A lone tryptophan, next to an arginine and a tyrosine in a loop, marked the site studied on a DUF2093 domain-containing protein from Hyphomicrobiales. The binder was a nanobody (VHH).

Target sequence: MMNRFEGSSSREAKIRYLDGDFQVVLAGSHVICAVTGKPVPVDELRYWSVARQEAYVDAAASLEADRRAGVLPGQQP

Starting nanobody: EVQLVESGGGLVQPGGSLRLSCAASGFSINSNYFIGWVRRAPGKGEELVAYIDGRSRSTDYADSVKGRFTISADISKNTAYLQMNSLRVEDTAVYYCAKGGIRGSSSSYHWGQGTLVTVSS

Folding the sequences together gives this model.
């Protein structure tokens, strides 16, 4: 029987992020939040940016990434 | 279409309380979206002060409001609430109810018109 995905190595997955979905390019247990540097287990991955190809640990990190990029509602063009 | 309508803002003295409401339409708050409150104070950027995950119902708060603010949701009314207690002058801001996307939708943030909270003696 193949190893469970959760029980494989602690290696970082490589993921291509899509709108509403993602494709696992290289299997792994986690990705790294682009804002905080914290690991995000792939099976808990809920926040990412397609345009930036980044993942985030939580909603606050996602908001901070959008603030840094200047794309929040009401930000000047 | 997604709409978020905030209400409950007003003028209150330091130490007072207010309860904000966010009536959502065009989507279910029991979903893969988070619902939260973002405030914008004069001379400051946006601060996500509280949010609730629409699926897991986990909540989180900014350190600046922990112990004073409580976010909740009534799924049957498709409405989120922010109970604000022990208000301080520095809590003065326009409070926006915000819907943030999950699964690649960071550019799909929706905010309402905002409701002004003024804390002043």

All structures and outcomes described here are a structural model's predictions, plausible but untested. Numbering is sequential along each chain and follows no antibody scheme. Every replacement was made in the nanobody, on the current lead, initially the starting sequence.

## Design 1: Paired asparagines

Gly104Asn + Ser106Asn altered CDR3, where Gly104 grazed target Leu18, Asp19, Trp48 and Val50, and Ser106 had no steady partner. Compared with the current lead, the variant showed essentially no change in predicted affinity. It could not be placed reliably on the target.

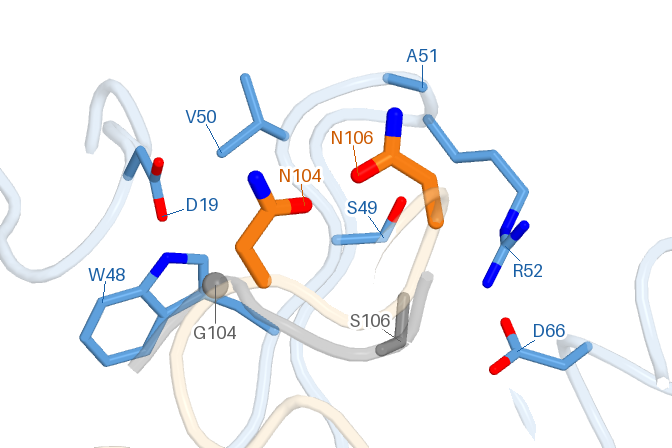
Gly104Asn + Ser106Asn near target Asp19 and Trp48, with old side chains gray, new ones orange and target residues blue. Here and below, any dashes link polar atoms that lie close in one sampled model; the text goes by what most predictions agree on, which may be fewer bonds.

## Design 2: Larger CDR3 residues

Ile102Tyr + Gly104Ala + Ser106Met changed the same pair and an isoleucine resting against target Arg46 and Tyr47. The modelled nanobody appeared to bind about as tightly. Its orientation was too uncertain to interpret.

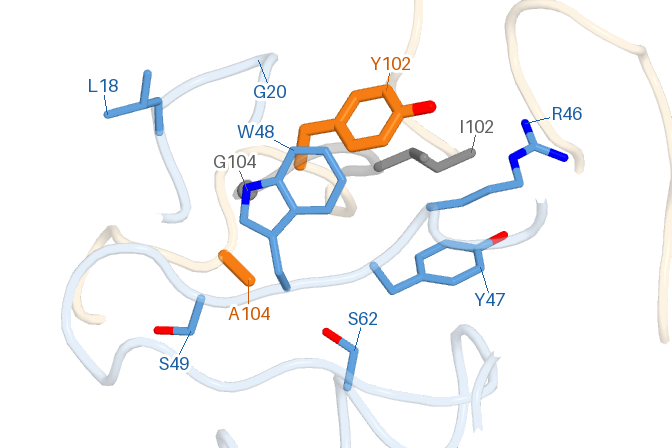
Ile102Tyr + Gly104Ala near target Arg46, Tyr47 and Trp48.

## Design 3: Consecutive positions

Ile102Trp + Arg103Gln + Gly104Val included Arg103, which lay against target Gly20 and Trp48 and formed backbone-to-backbone hydrogen bonds with target Gly20 and Arg46. Predicted binding was about as strong as the current lead's. No dependable arrangement emerged.

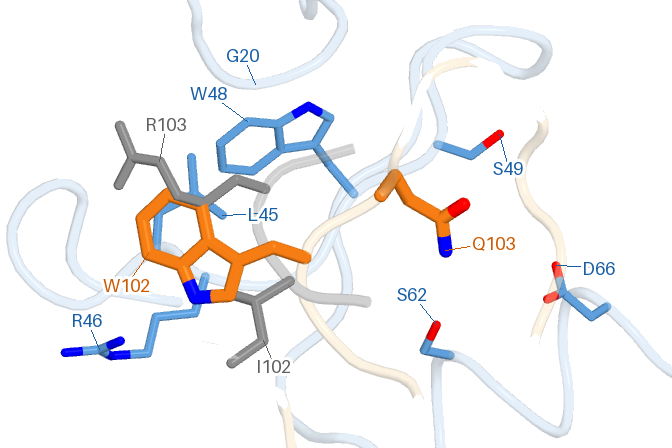
Ile102Trp + Arg103Gln, overlaid on the earlier pose, near target Arg46 and Trp48.

## Design 4: Smaller side chains

Phe34Val + Arg103Gly + Tyr109Leu trimmed that arginine and two aromatics: Phe34 touched target Ala59, and Tyr109 touched target Leu63 and Pro73. Computed affinity showed little change. The new contacts were unresolved.

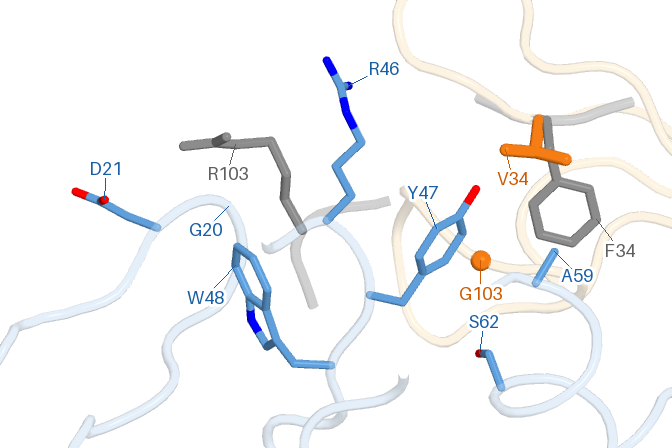
Phe34Val + Arg103Gly, overlaid on the earlier pose, near target Trp48 and Ala59.

## Design 5: Valine at 103

Arg103Val alone replaced the side chain lying on target Gly20 and Trp48. The nanobody was predicted to bind about as tightly. Its placement was uncertain, but arginine seemed dispensable in this background.

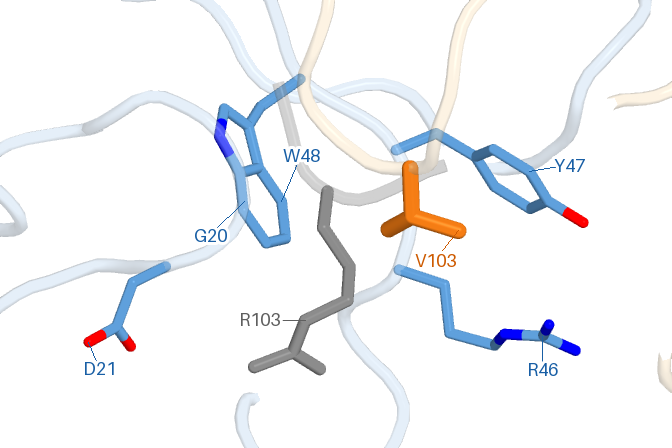
Arg103Val near target Gly20, Arg46 and Trp48.

## Design 6: Charged residues

In Asp53Glu + Gly100Asp + Tyr109Arg, Asp53 had brushed target Arg46 and Tyr47, Gly100 lacked a steady partner, and Tyr109 met target Leu63 and Pro73. Modelled binding seemed about as strong as before. No reliable structure explained this.

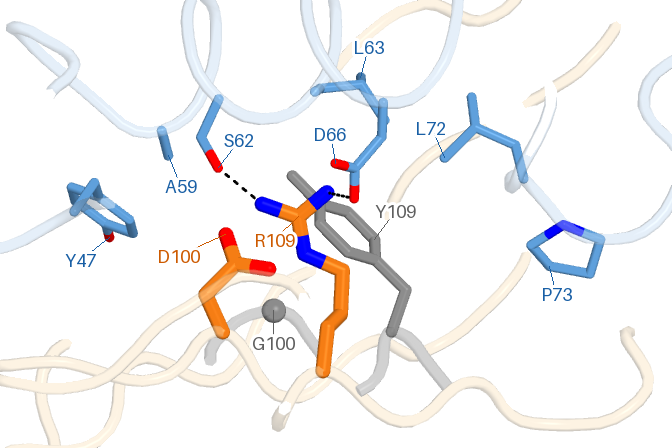
Gly100Asp + Tyr109Arg near target Tyr47, Leu63 and Asp66.

## Design 7: Acids in CDR3

Arg103Glu + Ser107Gly + Tyr109Asp put acids at positions touching target Trp48 and Leu63; Ser107 had no stable contact. Relative to the current lead, the variant showed a predicted loss of affinity. Repulsion from target Asp21 or Asp66 was conceivable, but no trustworthy pose supported it.

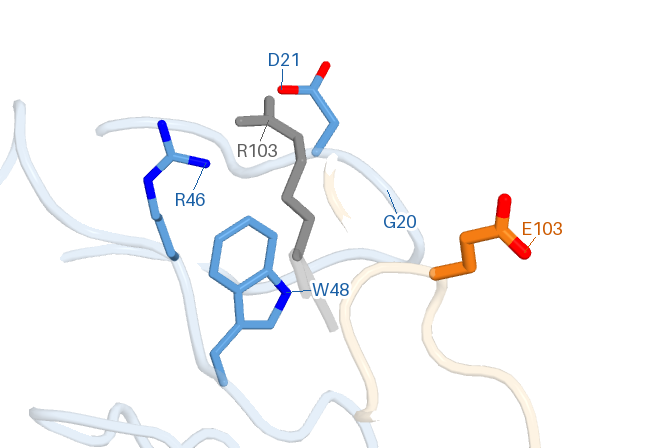
Arg103Glu, overlaid on the earlier pose, near target Asp21 and Trp48.

## Design 8: Lysine and tyrosine

Arg103Lys + Ser106Tyr exchanged the arginine on target Trp48 and an unengaged serine. In the model, the nanobody appeared to bind about as tightly. Lys103 kept the backbone bonds and packed against target Trp48 and the similarly charged Arg46, while Tyr106 only skimmed target Asp66 and Val71. Lysine probably filled much of arginine's role.

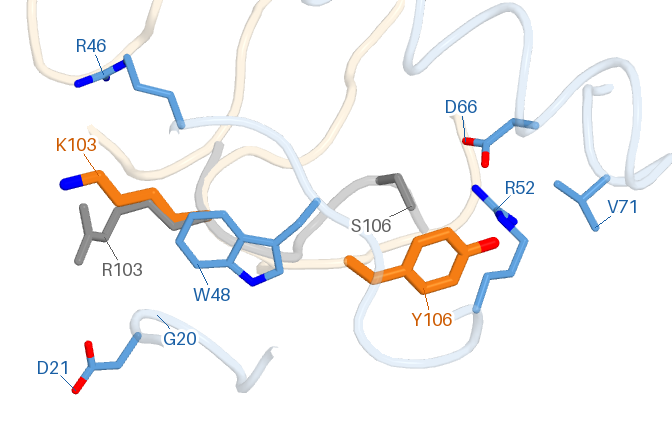
Arg103Lys + Ser106Tyr near target Arg46, Trp48 and Asp66.

## Design 9: Glutamate at 104

Gly104Glu added a side chain where glycine grazed target Leu18, Asp19, Trp48 and Val50. Predicted binding roughly matched the current lead's. Glu104 only brushed target Asp19, suggesting a peripheral role.

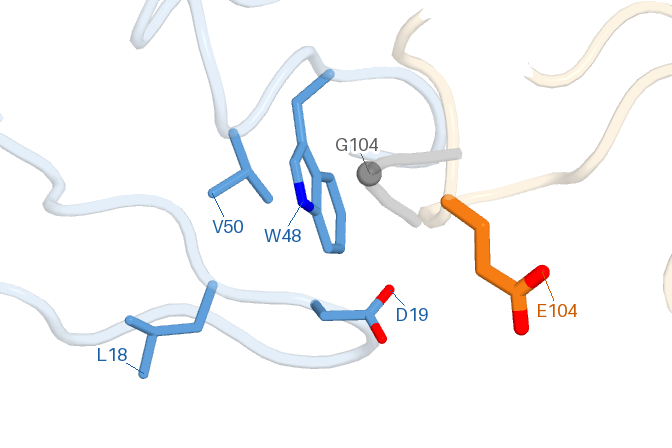
Gly104Glu near target Leu18, Asp19, Trp48 and Val50.

## Design 10: Across the CDRs

Tyr33Ile + Arg57Gly + Tyr109Arg changed two residues without steady contacts and the tyrosine on target Leu63 and Pro73. Computed affinity was about the same, so the starting nanobody remained the current lead. Ile33 and Gly57 stayed unengaged, while Arg109 formed a salt bridge with target Asp66, perhaps offsetting the lost packing.

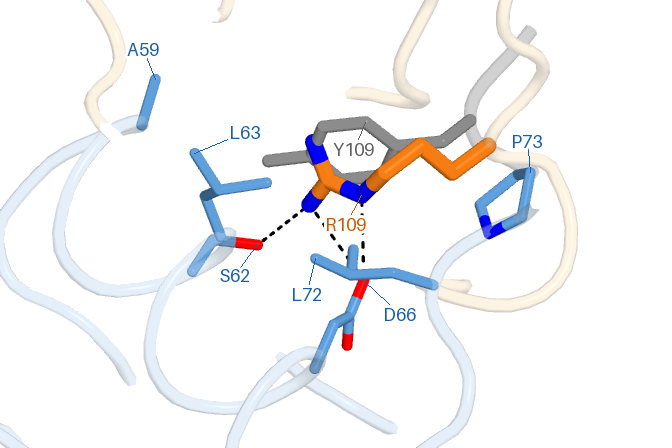
Tyr109Arg near target Leu63, Asp66 and Pro73.

## Design 11: Tryptophan at 34

Phe34Trp enlarged the CDR1 ring resting on target Ala59. With it, the nanobody was predicted to bind far more tightly and became the current lead.

Trp34 still rested on target Ala59. Elsewhere, binder Asp53 gained a hydrogen bond to target Tyr47, and binder Leu48 lost contact with target Leu63. Alanine's small side chain leaves room on a helix surface, and the broader indole may have filled that space better, settling the neighbouring loops.

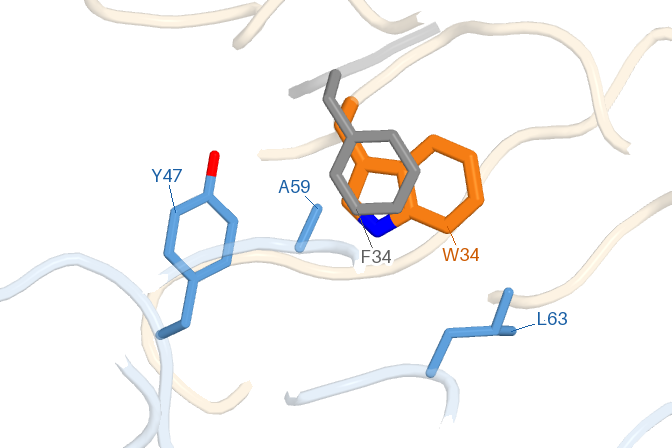
Phe34Trp near target Tyr47, Ala59 and Leu63.

## Design 12: A hydrophobic pair

Arg103Ile + Gly104Trp replaced the lightly engaged glycine and the arginine, which now made a further hydrogen bond to the backbone of target Gly20. The variant seemed, in the model, to bind less strongly than the current lead.

The nanobody shifted. Trp104 lay on target Trp48, but Ile103 lost the backbone pairing. Binder Ser56 lost its hydrogen bond to target Arg46, while binder Glu46 met target Leu72. The new packing probably could not repay the lost bonds.

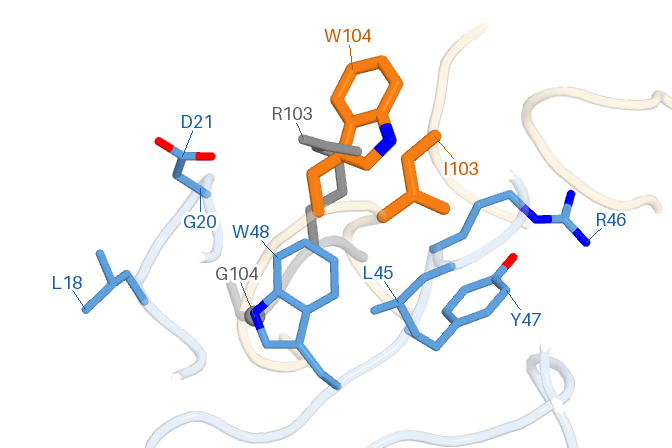
Arg103Ile + Gly104Trp near target Gly20, Arg46 and Trp48.

## Design 13: Positions 102, 103 and 105

Ile102Leu + Arg103Tyr + Ser105Gly altered residues touching target Tyr47, Gly20 and Trp48, and faintly Asp19. Against the current lead, it showed a loss of predicted affinity. Leu102 stayed on target Tyr47 and Tyr103 kept the backbone pairing. However, the extra bond to target Gly20 disappeared, as did that from binder Asp53 to target Tyr47, and either loss may have contributed.

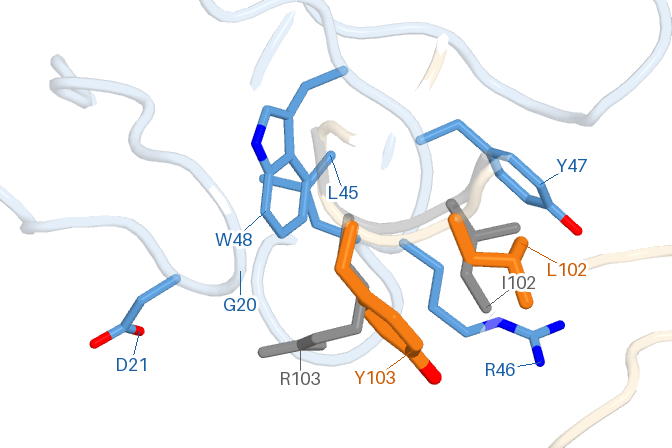
Ile102Leu + Arg103Tyr near target Gly20, Tyr47 and Trp48.

## Design 14: Arginine and proline

Ser56Arg + Gly101Pro replaced a serine hydrogen-bonded to target Arg46 and a glycine grazing target Tyr47. The modelled nanobody appeared to bind more tightly, and both replacements were carried forward.

Arg56 packed against target Arg46 despite their like charges, and Pro101 lightly touched target Tyr47 and Asp66. Proline restricts the backbone and may have steadied CDR3, although neither replacement was tested alone.

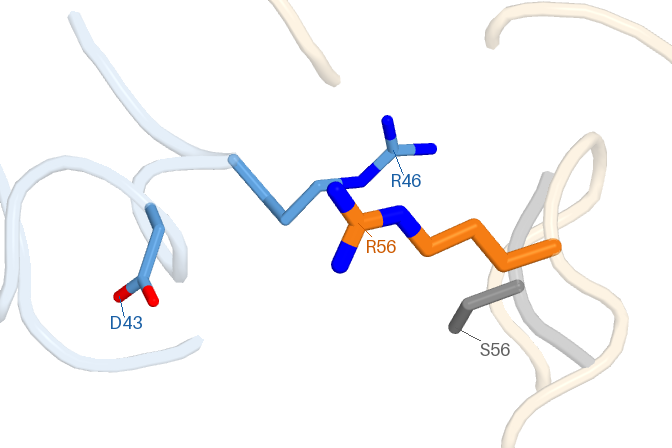
Ser56Arg near target Asp43 and Arg46.

## Design 15: Arginine at 109

Tyr109Arg removed a ring that by now lay against target Leu63, Asp66, Leu72 and Pro73 and hydrogen-bonded to that aspartate. The variant was predicted to bind less strongly than the current lead.

Arg109 formed a salt bridge with target Asp66 and hydrogen bonds with target Ser62, but left target Leu72. Binder Glu46 lost its salt bridge to target Arg67, and binder Trp111 its packing against target Leu63. Tyrosine, more extensively engaged than at design 10, had probably become harder to replace.

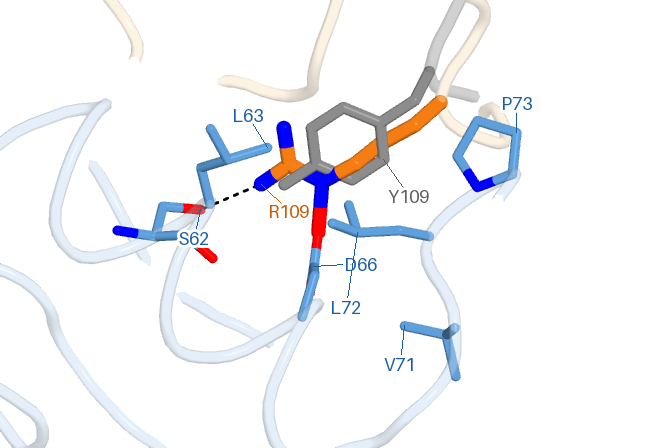
Tyr109Arg near target Ser62, Asp66 and Leu72.

## Design 16: Positions 53, 56 and 105

Asp53Glu + Arg56Ser + Ser105Thr lengthened an acid salt-bridged to target Arg46, reverted the arginine packed beside it, and changed a serine brushing target Asp19. The variant showed a gain in predicted affinity and became the current lead.

Glu53 kept the salt bridge, packed against target Arg46 and Tyr47, and hydrogen-bonded to the latter. Ser56 had no steady contact, and Thr105 remained marginal. Glutamate's longer reach and relief of charge repulsion were both plausible causes, which this design could not separate.

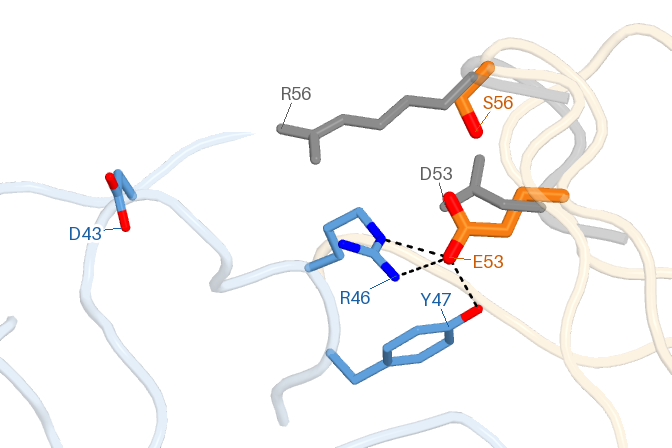
Asp53Glu + Arg56Ser near target Asp43, Arg46 and Tyr47.

## Design 17: Two tyrosines

Tyr33Ile + Tyr109Arg replaced one unengaged tyrosine and the one covering target Leu63, Asp66, Leu72 and Pro73. The nanobody was predicted to bind less tightly, and the current lead was kept. Ile33 made no steady contact. Arg109 bonded to target Ser62 and Asp66 but packed against neither target leucine, again suggesting that nonpolar coverage mattered.

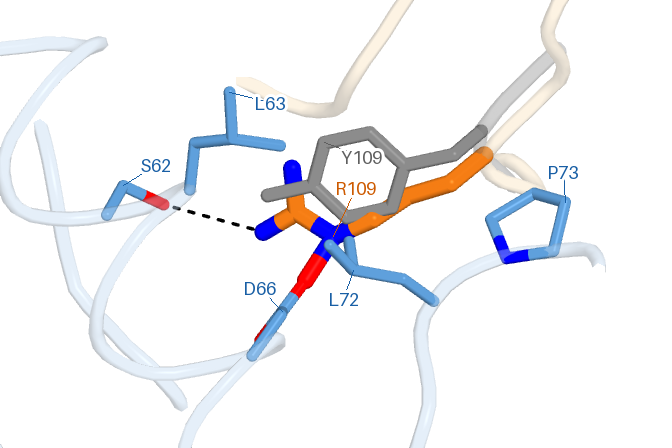
Tyr109Arg near target Leu63, Asp66 and Leu72.

## What the predictions favored

Design 16 was the best overall, with far stronger predicted binding than the start and a moderately confident interface. It carried Phe34Trp + Asp53Glu + Gly101Pro + Ser105Thr.

Final nanobody: EVQLVESGGGLVQPGGSLRLSCAASGFSINSNYWIGWVRRAPGKGEELVAYIEGRSRSTDYADSVKGRFTISADISKNTAYLQMNSLRVEDTAVYYCAKGPIRGTSSSYHWGQGTLVTVSS

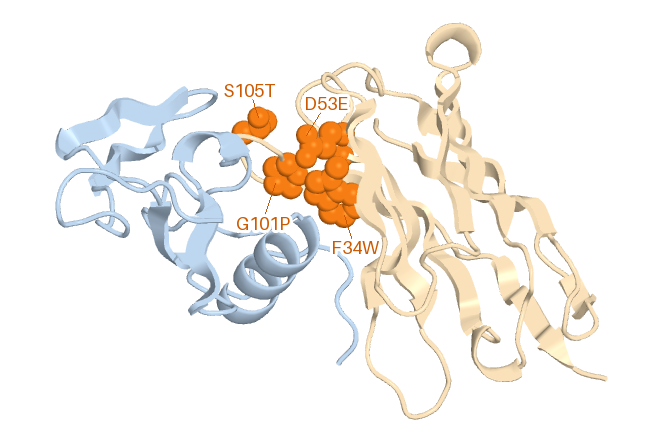
The final complex, with the target pale blue, the binder pale orange and side chains differing from the start as orange spheres.

The predictions most clearly favored tryptophan at binder position 34, covering target Ala59 and Tyr47. They also favored tyrosine at 109, which shared the target's Leu63, Leu72 and Pro73 patch with binder Trp111. Glutamate at 53, reaching target Arg46 and Tyr47, and proline at 101 were supported only in combination with other replacements. In CDR3, the preferred interface kept an aliphatic residue at 102 on target Tyr47, and arginine at 103 lying on target Trp48 with its backbone paired to target Gly20 and Arg46.

Once binder Trp34 was present, the predictions argued against trading the ring at 109 for a salt bridge, and against combinations placing isoleucine or tyrosine at 103. The combination with acids at both 103 and 109 was disfavored even in the starting nanobody.